# A minibinder against ribosomal protein uS15

The target was uS15, an RNA-binding protein of the small ribosomal subunit. The site was a mostly helical surface with adjoining loops.

Target sequence: MTMTKAKKKEVIEKVSAGPNDTGSSSSQVALLTERIQYLSKHLTNNPKDNSSKRGLSLLISKRKSLLSYLERTNKEEYQKLIKQLGLRK

Starting 94-residue minibinder: SEEEAAKEAFKRFFDSLVVNPPADEAERDAEEFLRRLEGVRLLREAFEIFRSLIELLRELTRDNRRYSEIVERAYRRLLERYEESEEERRRRGQ

A model of the two together, with the target as the first chain:
Amino acid sequence: MTMTKAKKKEVIEKVSAGPNDTGSSSSQVALLTERIQYLSKHLTNNPKDNSSKRGLSLLISKRKSLLSYLERTNKEEYQKLIKQLGLRK
Amino acid sequence: SEEEAAKEAFKRFFDSLVVNPPADEAERDAEEFLRRLEGVRLLREAFEIFRSLIELLRELTRDNRRYSEIVERAYRRLLERYEESEEERRRRGQ
């Protein structure tokens, strides 16, 4: 939500492996994970912020969908991304 | 302080289920939070914060049985700890 342009580029570059749709999905998962991390920290300090709770739920749902898509379409990239981001199946 | 330690343990537990799921550490993080919670006289304000965020976790994990069970156990223990804390306050003449 408050990610800088430079941080956004850094996150994309870490996970970008190729110039296709699966590379774009990996970049989106990485960006969503950073935004989820930001909102998680925000909510533990501001637990009454219901707008942020709804935003967090939406981000998690979107990441789930993209990970499911990536798993179906490029299992190798999916496994690489999960390892890079510290996610588990 | 005991309250600060419980808050830090809660943040770790919350992150295990939200930021980096499904982490094998989720059960250990929940156990650490609950252990720290035993040493805290849980005031209404802190209770409401933990309850609100654990209720969010219940919603977010309902499609994963293992994580849902971890979250439900934490929720039940939180409610019990608050009730115990209220009982302790009554005995001390508050």

On the target, the site ran from Thr33 to Asn45, through the Pro47 loop and along Lys53 to Lys64, and included the tail around Arg88. All structures and outcomes here were computed, so each statement about binding is a prediction from a modeled interface, not a measurement. Each variant added two binder mutations to the working design, the best so far, and was compared with it.

## p.Val18Leu and p.Leu56Lys

Binder Val18, in helix 1, rested on target Leu56 and hydrogen-bonded through its backbone to target Arg63. The binder's own Leu56, in helix 3, lay against target Lys53. Predicted affinity decreased sharply, and no reliable complex emerged. Leucine may have crowded position 18, or the two lysines may have repelled each other.

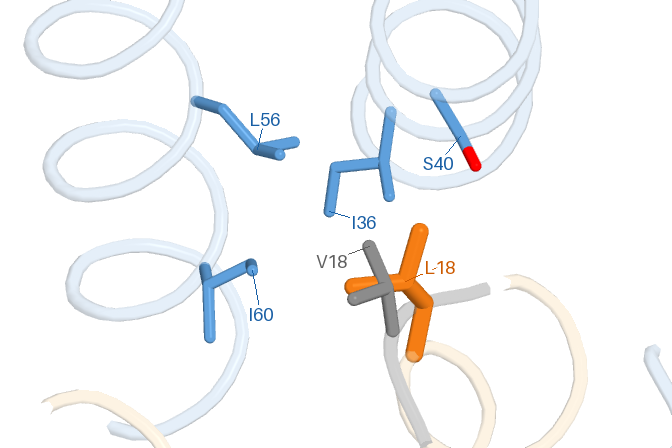
Binder p.Val18Leu overlaid on the earlier pose, with the old side chain gray, the new one orange, and target Ile36, Ser40, Leu56 and Ile60 blue. Throughout, dashed lines are the polar contacts of just the one model drawn; only those that persist from model to model count as bonds in the text.

## p.Phe14Tyr and p.Asp15Gln

In binder helix 1, Phe14 covered target Ser40, Thr44 and Leu56, while Asp15 hydrogen-bonded to that serine. The pair was predicted to be deleterious. Tyrosine lost the leucine contact, and glutamine only grazed target Gln37 and Lys41, so both packing and hydrogen bonding appeared to suffer.

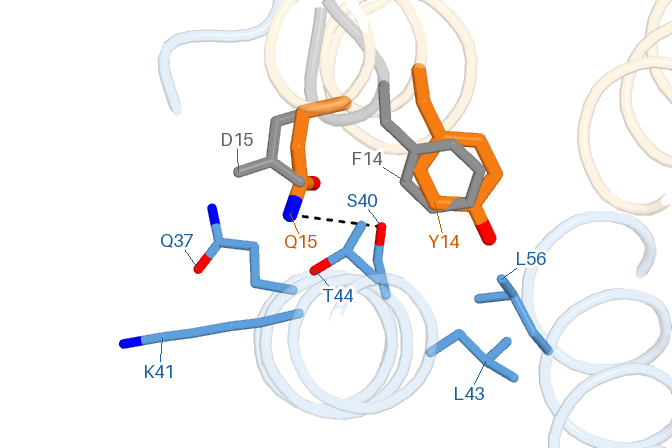
Binder p.Phe14Tyr and p.Asp15Gln with target Gln37, Ser40, Lys41, Thr44 and Leu56.

## p.Phe14His and p.Asp15Glu

The same two binder residues beside target Ser40 became histidine and glutamate. This variant was far less likely to bind, by the model, and its placement was uncertain. Histidine is more polar than phenylalanine, and glutamate may have been too long for the serine bond.

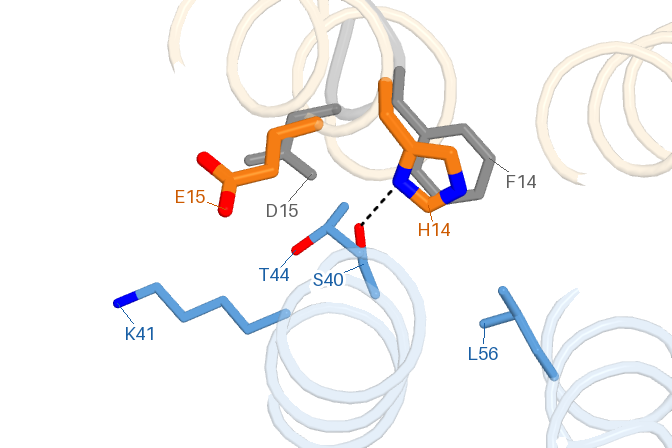
Binder p.Phe14His and p.Asp15Glu with target Ser40, Lys41, Thr44 and Leu56.

## p.Ile49Phe and p.Leu53Arg

In binder helix 3, Ile49 touched target Pro47, and binder Leu53 nestled against target Leu43, Thr44 and Pro47. The mutations were expected to reduce affinity greatly. No dependable pose resulted, though burying arginine's charge in that largely nonpolar patch was a plausible cost.

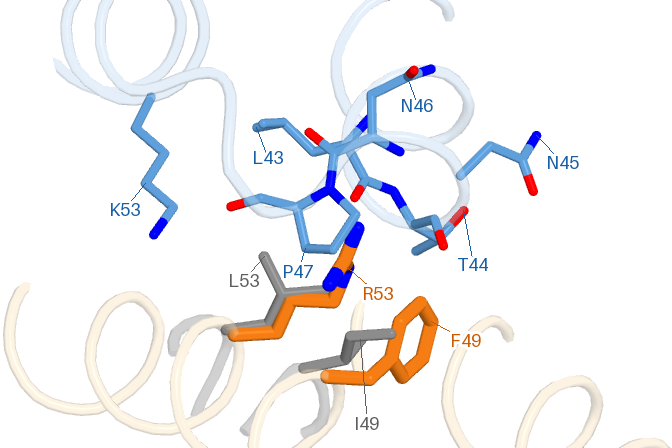
Binder p.Ile49Phe and p.Leu53Arg overlaid on the earlier pose, near target Leu43, Thr44 and Pro47.

## p.Lys11Leu and p.Phe14Tyr

Binder Lys11, in helix 1, hydrogen-bonded to target Asn45 and shared target Thr44 with binder Phe14. A much weaker binder was expected, and its contacts could not be assigned. Leucine cannot make that side-chain bond, although the tyrosine may also have contributed.

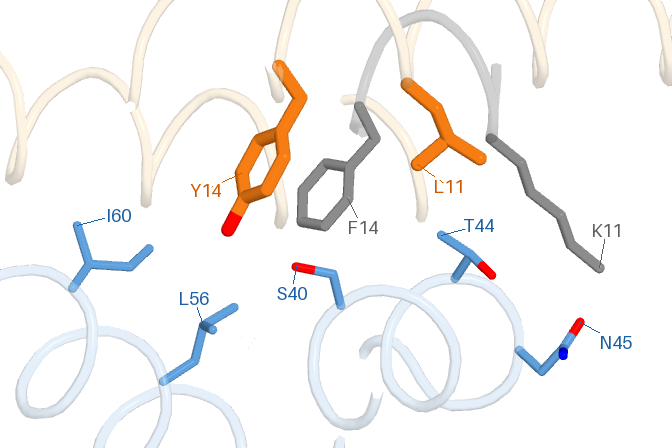
Binder p.Lys11Leu and p.Phe14Tyr with target Ser40, Thr44, Asn45 and Leu56.

## p.Val18Ala and p.Leu53Lys

Binder Val18 sat on target Leu56, and binder Leu53 on the patch around target Leu43. Predicted affinity fell steeply, leaving no trustworthy pose. Alanine may have left a gap, while lysine, like arginine before it, brought charge to a packing position.

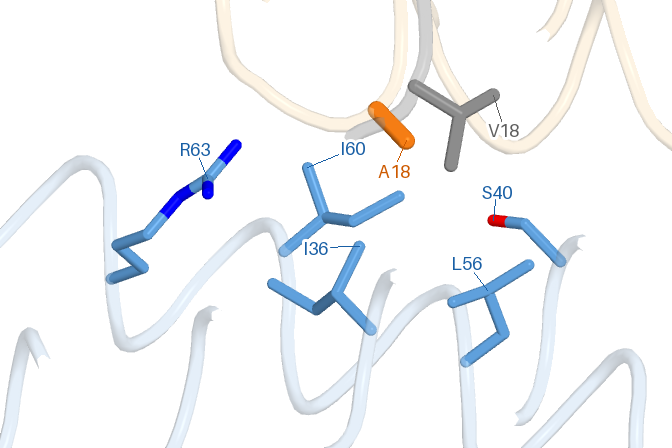
Binder p.Val18Ala with target Ile36, Leu56, Ile60 and Arg63.

## p.Lys11Asn and p.Pro22Asp

Binder Lys11 engaged target Thr44 and Asn45, and Pro22, in the binder loop after helix 1, leaned on target Arg88. Predicted affinity increased, and this became the working design.

The aspartate formed a salt bridge with Arg88. The asparagine kept only the threonine contact, but binder Lys7 took over bonding to target Asn45, and binder Asn20 reached the backbone of target Leu85. Pairing an acid with the basic tail plausibly helped, though neither mutation was tested alone.

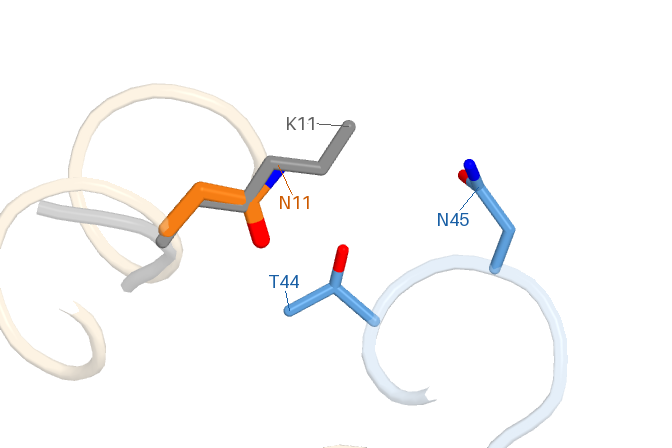
Binder p.Lys11Asn with target Thr44 and Asn45.

## p.Val19Gln and p.Leu56Gln

Binder Val19, in helix 1, contacted target Ile36 and Gln37, its backbone bonded to target Arg63; binder Leu56 flanked target Lys53. The two glutamines were predicted to be strongly deleterious. The complex was poorly defined, perhaps because polar amides replaced two hydrophobic contacts.

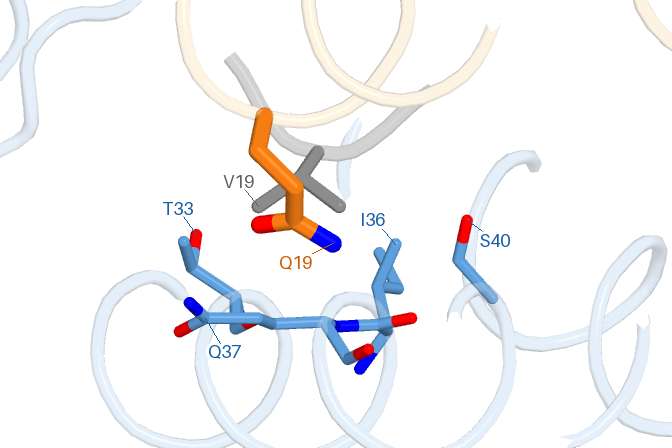
Binder p.Val19Gln with target Thr33, Ile36, Gln37 and Ser40.

## p.Val18Met and p.Leu56Ala

Binder Val18 and Leu56 still met target Leu56 and Lys53, respectively. By the model, binding became much less likely, with no convincing arrangement. Methionine may have been too long, or alanine too short to reach the lysine's aliphatic stem.

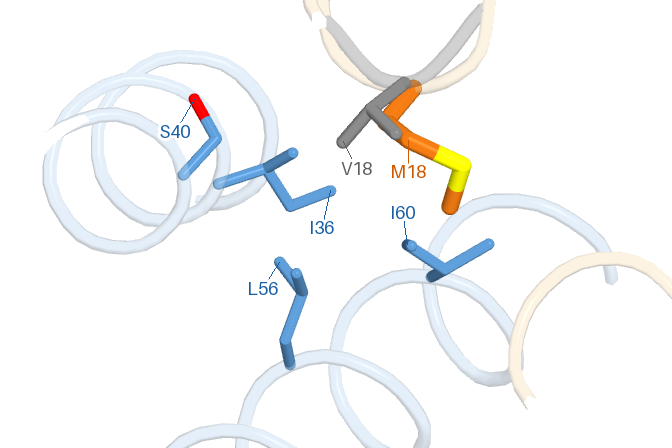
Binder p.Val18Met with target Ile36, Ser40, Leu56 and Ile60.

## p.Val18Ser and p.Asn20Val

Binder Val18 touched target Leu56, while Asn20, in the binder loop, bonded to the backbone of target Leu85. Predicted affinity decreased greatly, and the pose was unreliable. Serine offers little nonpolar surface and valine has no side-chain hydrogen-bonding group; either could have mattered.

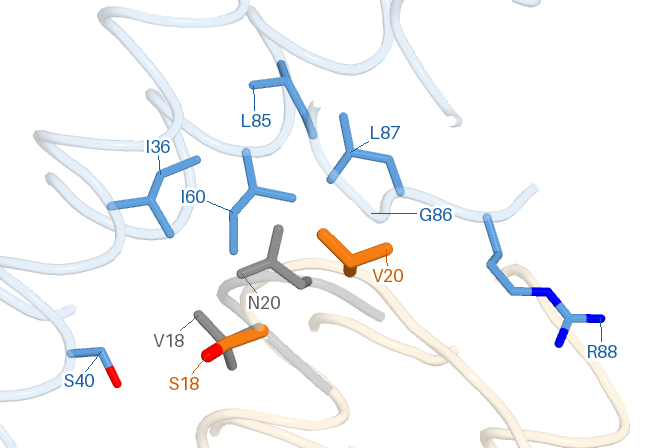
Binder p.Val18Ser and p.Asn20Val overlaid on the earlier pose, near target Ile36, Ile60, Leu85 and Arg88.

## p.Asn11Lys and p.Ile49Tyr

Binder Asn11 lay on target Thr44, and binder Ile49 on target Pro47. These mutations were expected to enhance affinity, and both were carried forward.

The restored lysine reclaimed target Asn45 from binder Lys7. The tyrosine packed against target Thr44 and Pro47 and hydrogen-bonded to the threonine's backbone. A ring tipped with a hydroxyl seemed well suited to this helix end, although its contribution was not isolated.

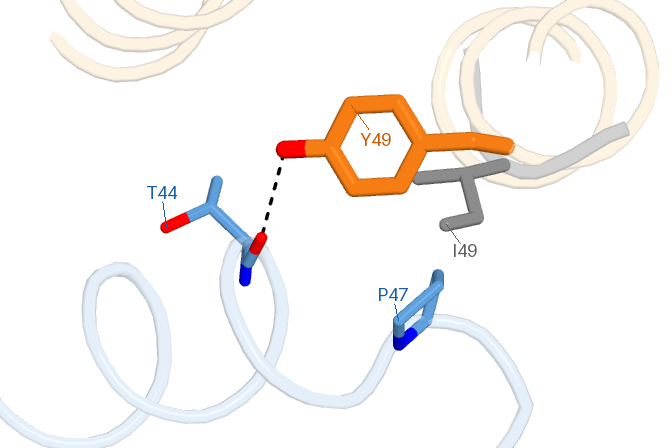
Binder p.Ile49Tyr with target Thr44 and Pro47.

## p.Pro21Val and p.Asp22Pro

Binder Pro21 shared a backbone hydrogen bond with target Arg88, which binder Asp22 by now only brushed. The pair was predicted to be neutral and was not kept.

Valine skimmed the tail, and the new proline met target Leu87. Binder Asn20 shifted its bonding from target Leu85 to Arg88, which binder Tyr67 also touched. Binder Phe14 and Ser52 lost contacts elsewhere, possibly offsetting those gains.

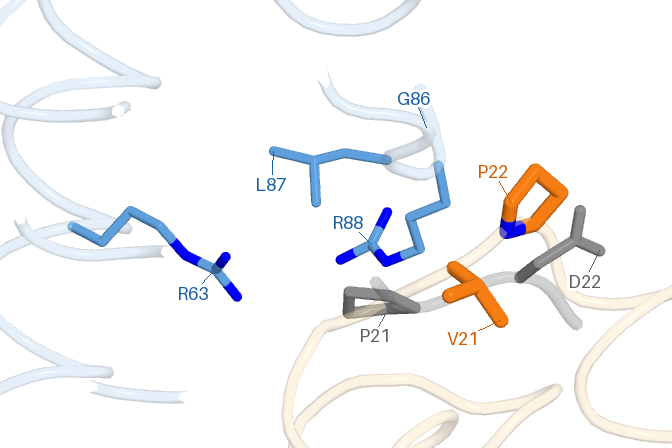
Binder p.Pro21Val and p.Asp22Pro with target Gly86, Leu87 and Arg88.

## p.Val18Glu and p.Leu56Val

Binder Val18 faced target Leu56, and binder Leu56 adjoined target Lys53. The variant was expected to be a far weaker binder and could not be placed with confidence. A carboxylate probably suited its hydrophobic surroundings poorly, and the shorter valine may have lost reach.

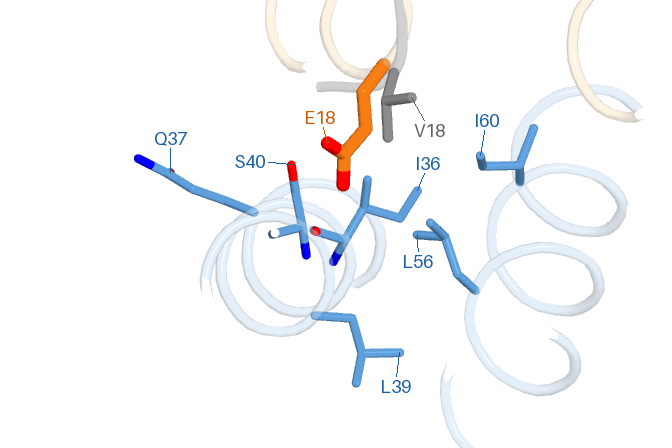
Binder p.Val18Glu overlaid on the earlier pose, near target Ile36, Leu39, Leu56 and Ile60.

## p.Lys11Trp and p.Pro21Trp

Binder Lys11 bonded to target Asn45, and the backbone of binder Pro21 to target Arg88. Two tryptophans were predicted to be highly deleterious. The first spread across target Ser40, Lys41 and Thr44, and the second lay on target Lys64. Both original bonds vanished, and binder Leu53 left target Thr44, suggesting that bulk disturbed the fit.

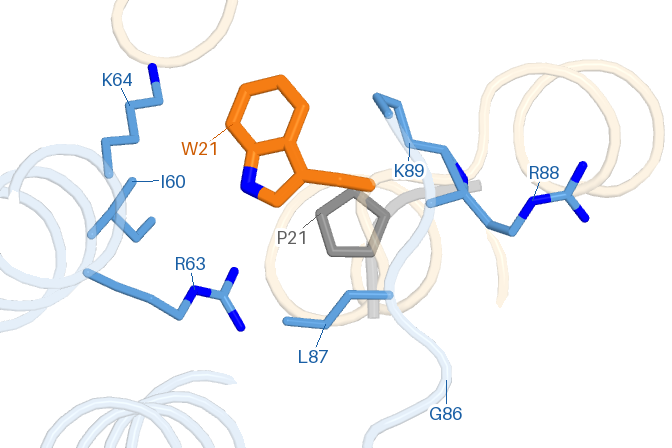
Binder p.Pro21Trp with target Arg63, Lys64 and Arg88.

## p.Ser52Pro and p.Leu60Arg

In helix 3, binder Ser52 bonded to target Lys53 and the Pro47 backbone. Binder Leu60 covered target Ser57 and Ile60, its backbone bonded to target Lys64. Predicted affinity was essentially unchanged, and the working design stood.

Proline rested on target Pro47, while arginine retained target Ile60 and bonded to target Ser61. Binder Val18 also reached that isoleucine. These contacts may have compensated for the lost bonds.

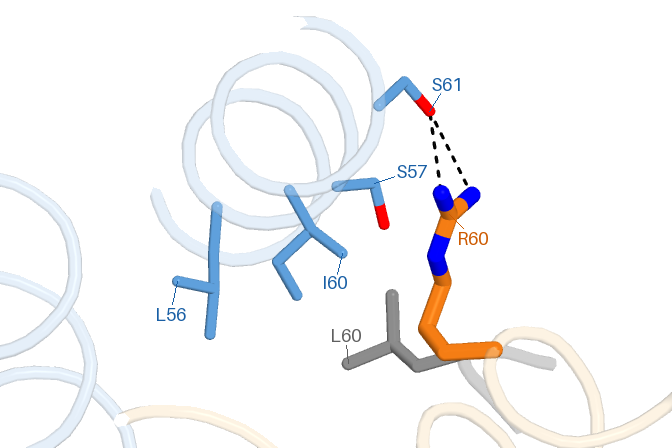
Binder p.Leu60Arg with target Ser57, Ile60 and Ser61.

## p.Val19Ile and p.Asp63Gly

Binder Val19 touched target Gln37, and Asp63, in the binder loop after helix 3, formed a salt bridge with target Lys64. The mutations were expected to reduce affinity. Isoleucine preserved valine's contacts and added target Ser40, whereas glycine made no lasting contact, so the missing bridge was the likelier cause.

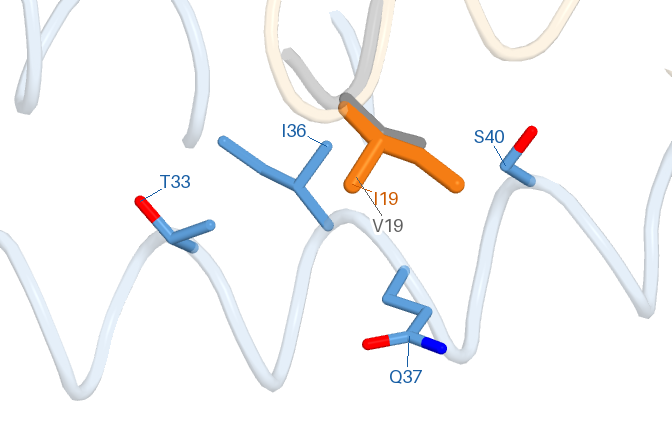
Binder p.Val19Ile with target Thr33, Ile36, Gln37 and Ser40.

## p.Pro21Val and p.Asn64Asp

Binder Pro21 held the backbone of target Arg88, while binder loop residue Asn64 had no consistent partner. The pair was predicted to be beneficial and entered the working design.

The aspartate formed a salt bridge with target Arg88, whose backbone now bonded to binder Asn20; valine only grazed the tail. Binder Phe14 traded target Leu56 for Leu43, and binder Val18 gained target Ser40 but lost its bond to target Arg63. The new charge pair was a plausible explanation, though the valine may have helped rearrange the loop.

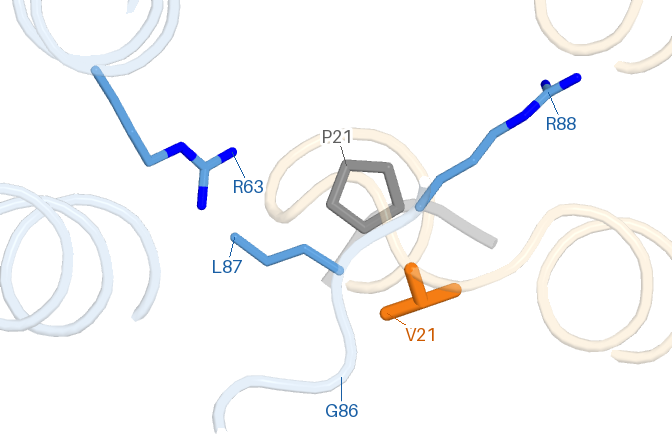
Binder p.Pro21Val with target Arg63, Gly86, Leu87 and Arg88.

## What uS15 wants from a binder

The best design combined p.Pro21Val, p.Pro22Asp, p.Ile49Tyr and p.Asn64Asp. Its interface was confidently modeled, and it was expected to be a far stronger binder than the start.

Final sequence: SEEEAAKEAFKRFFDSLVVNVDADEAERDAEEFLRRLEGVRLLREAFEYFRSLIELLRELTRDDRRYSEIVERAYRRLLERYEESEEERRRRGQ

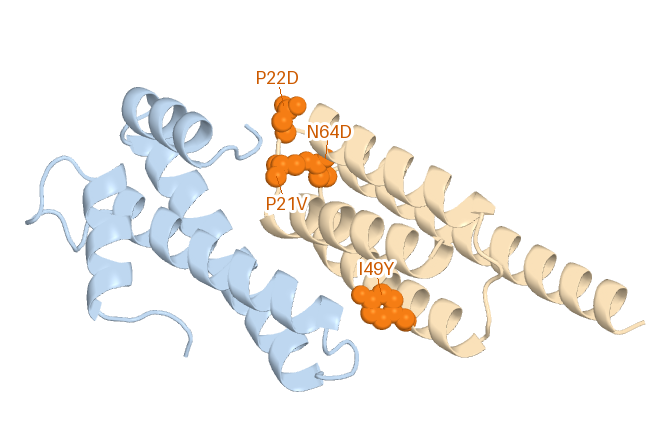
The whole final complex, with the target pale blue, the binder pale orange and side chains that differ from the start as orange spheres.

The predictions favored a hydrophobic binder face built from Phe14, compact Val18 and Val19, and Leu53 and Leu56. Around it they favored hydrogen bonds from binder Lys11, Asp15, Asn20 and Tyr49 to target Asn45, Ser40 and the backbones of Arg88 and Thr44, respectively. Acidic binder loop residues Asp63 and Asp64 complemented target Lys64 and Arg88, while binder positions 52 and 60 tolerated the one pair tried.

Because mutations came in pairs, individual preferences remained inferences. With that caveat, the predictions argued against charged or polar replacements in the hydrophobic face, resizing binder Val18, placing tryptophans at binder positions 11 and 21, and removing the acid opposite target Lys64.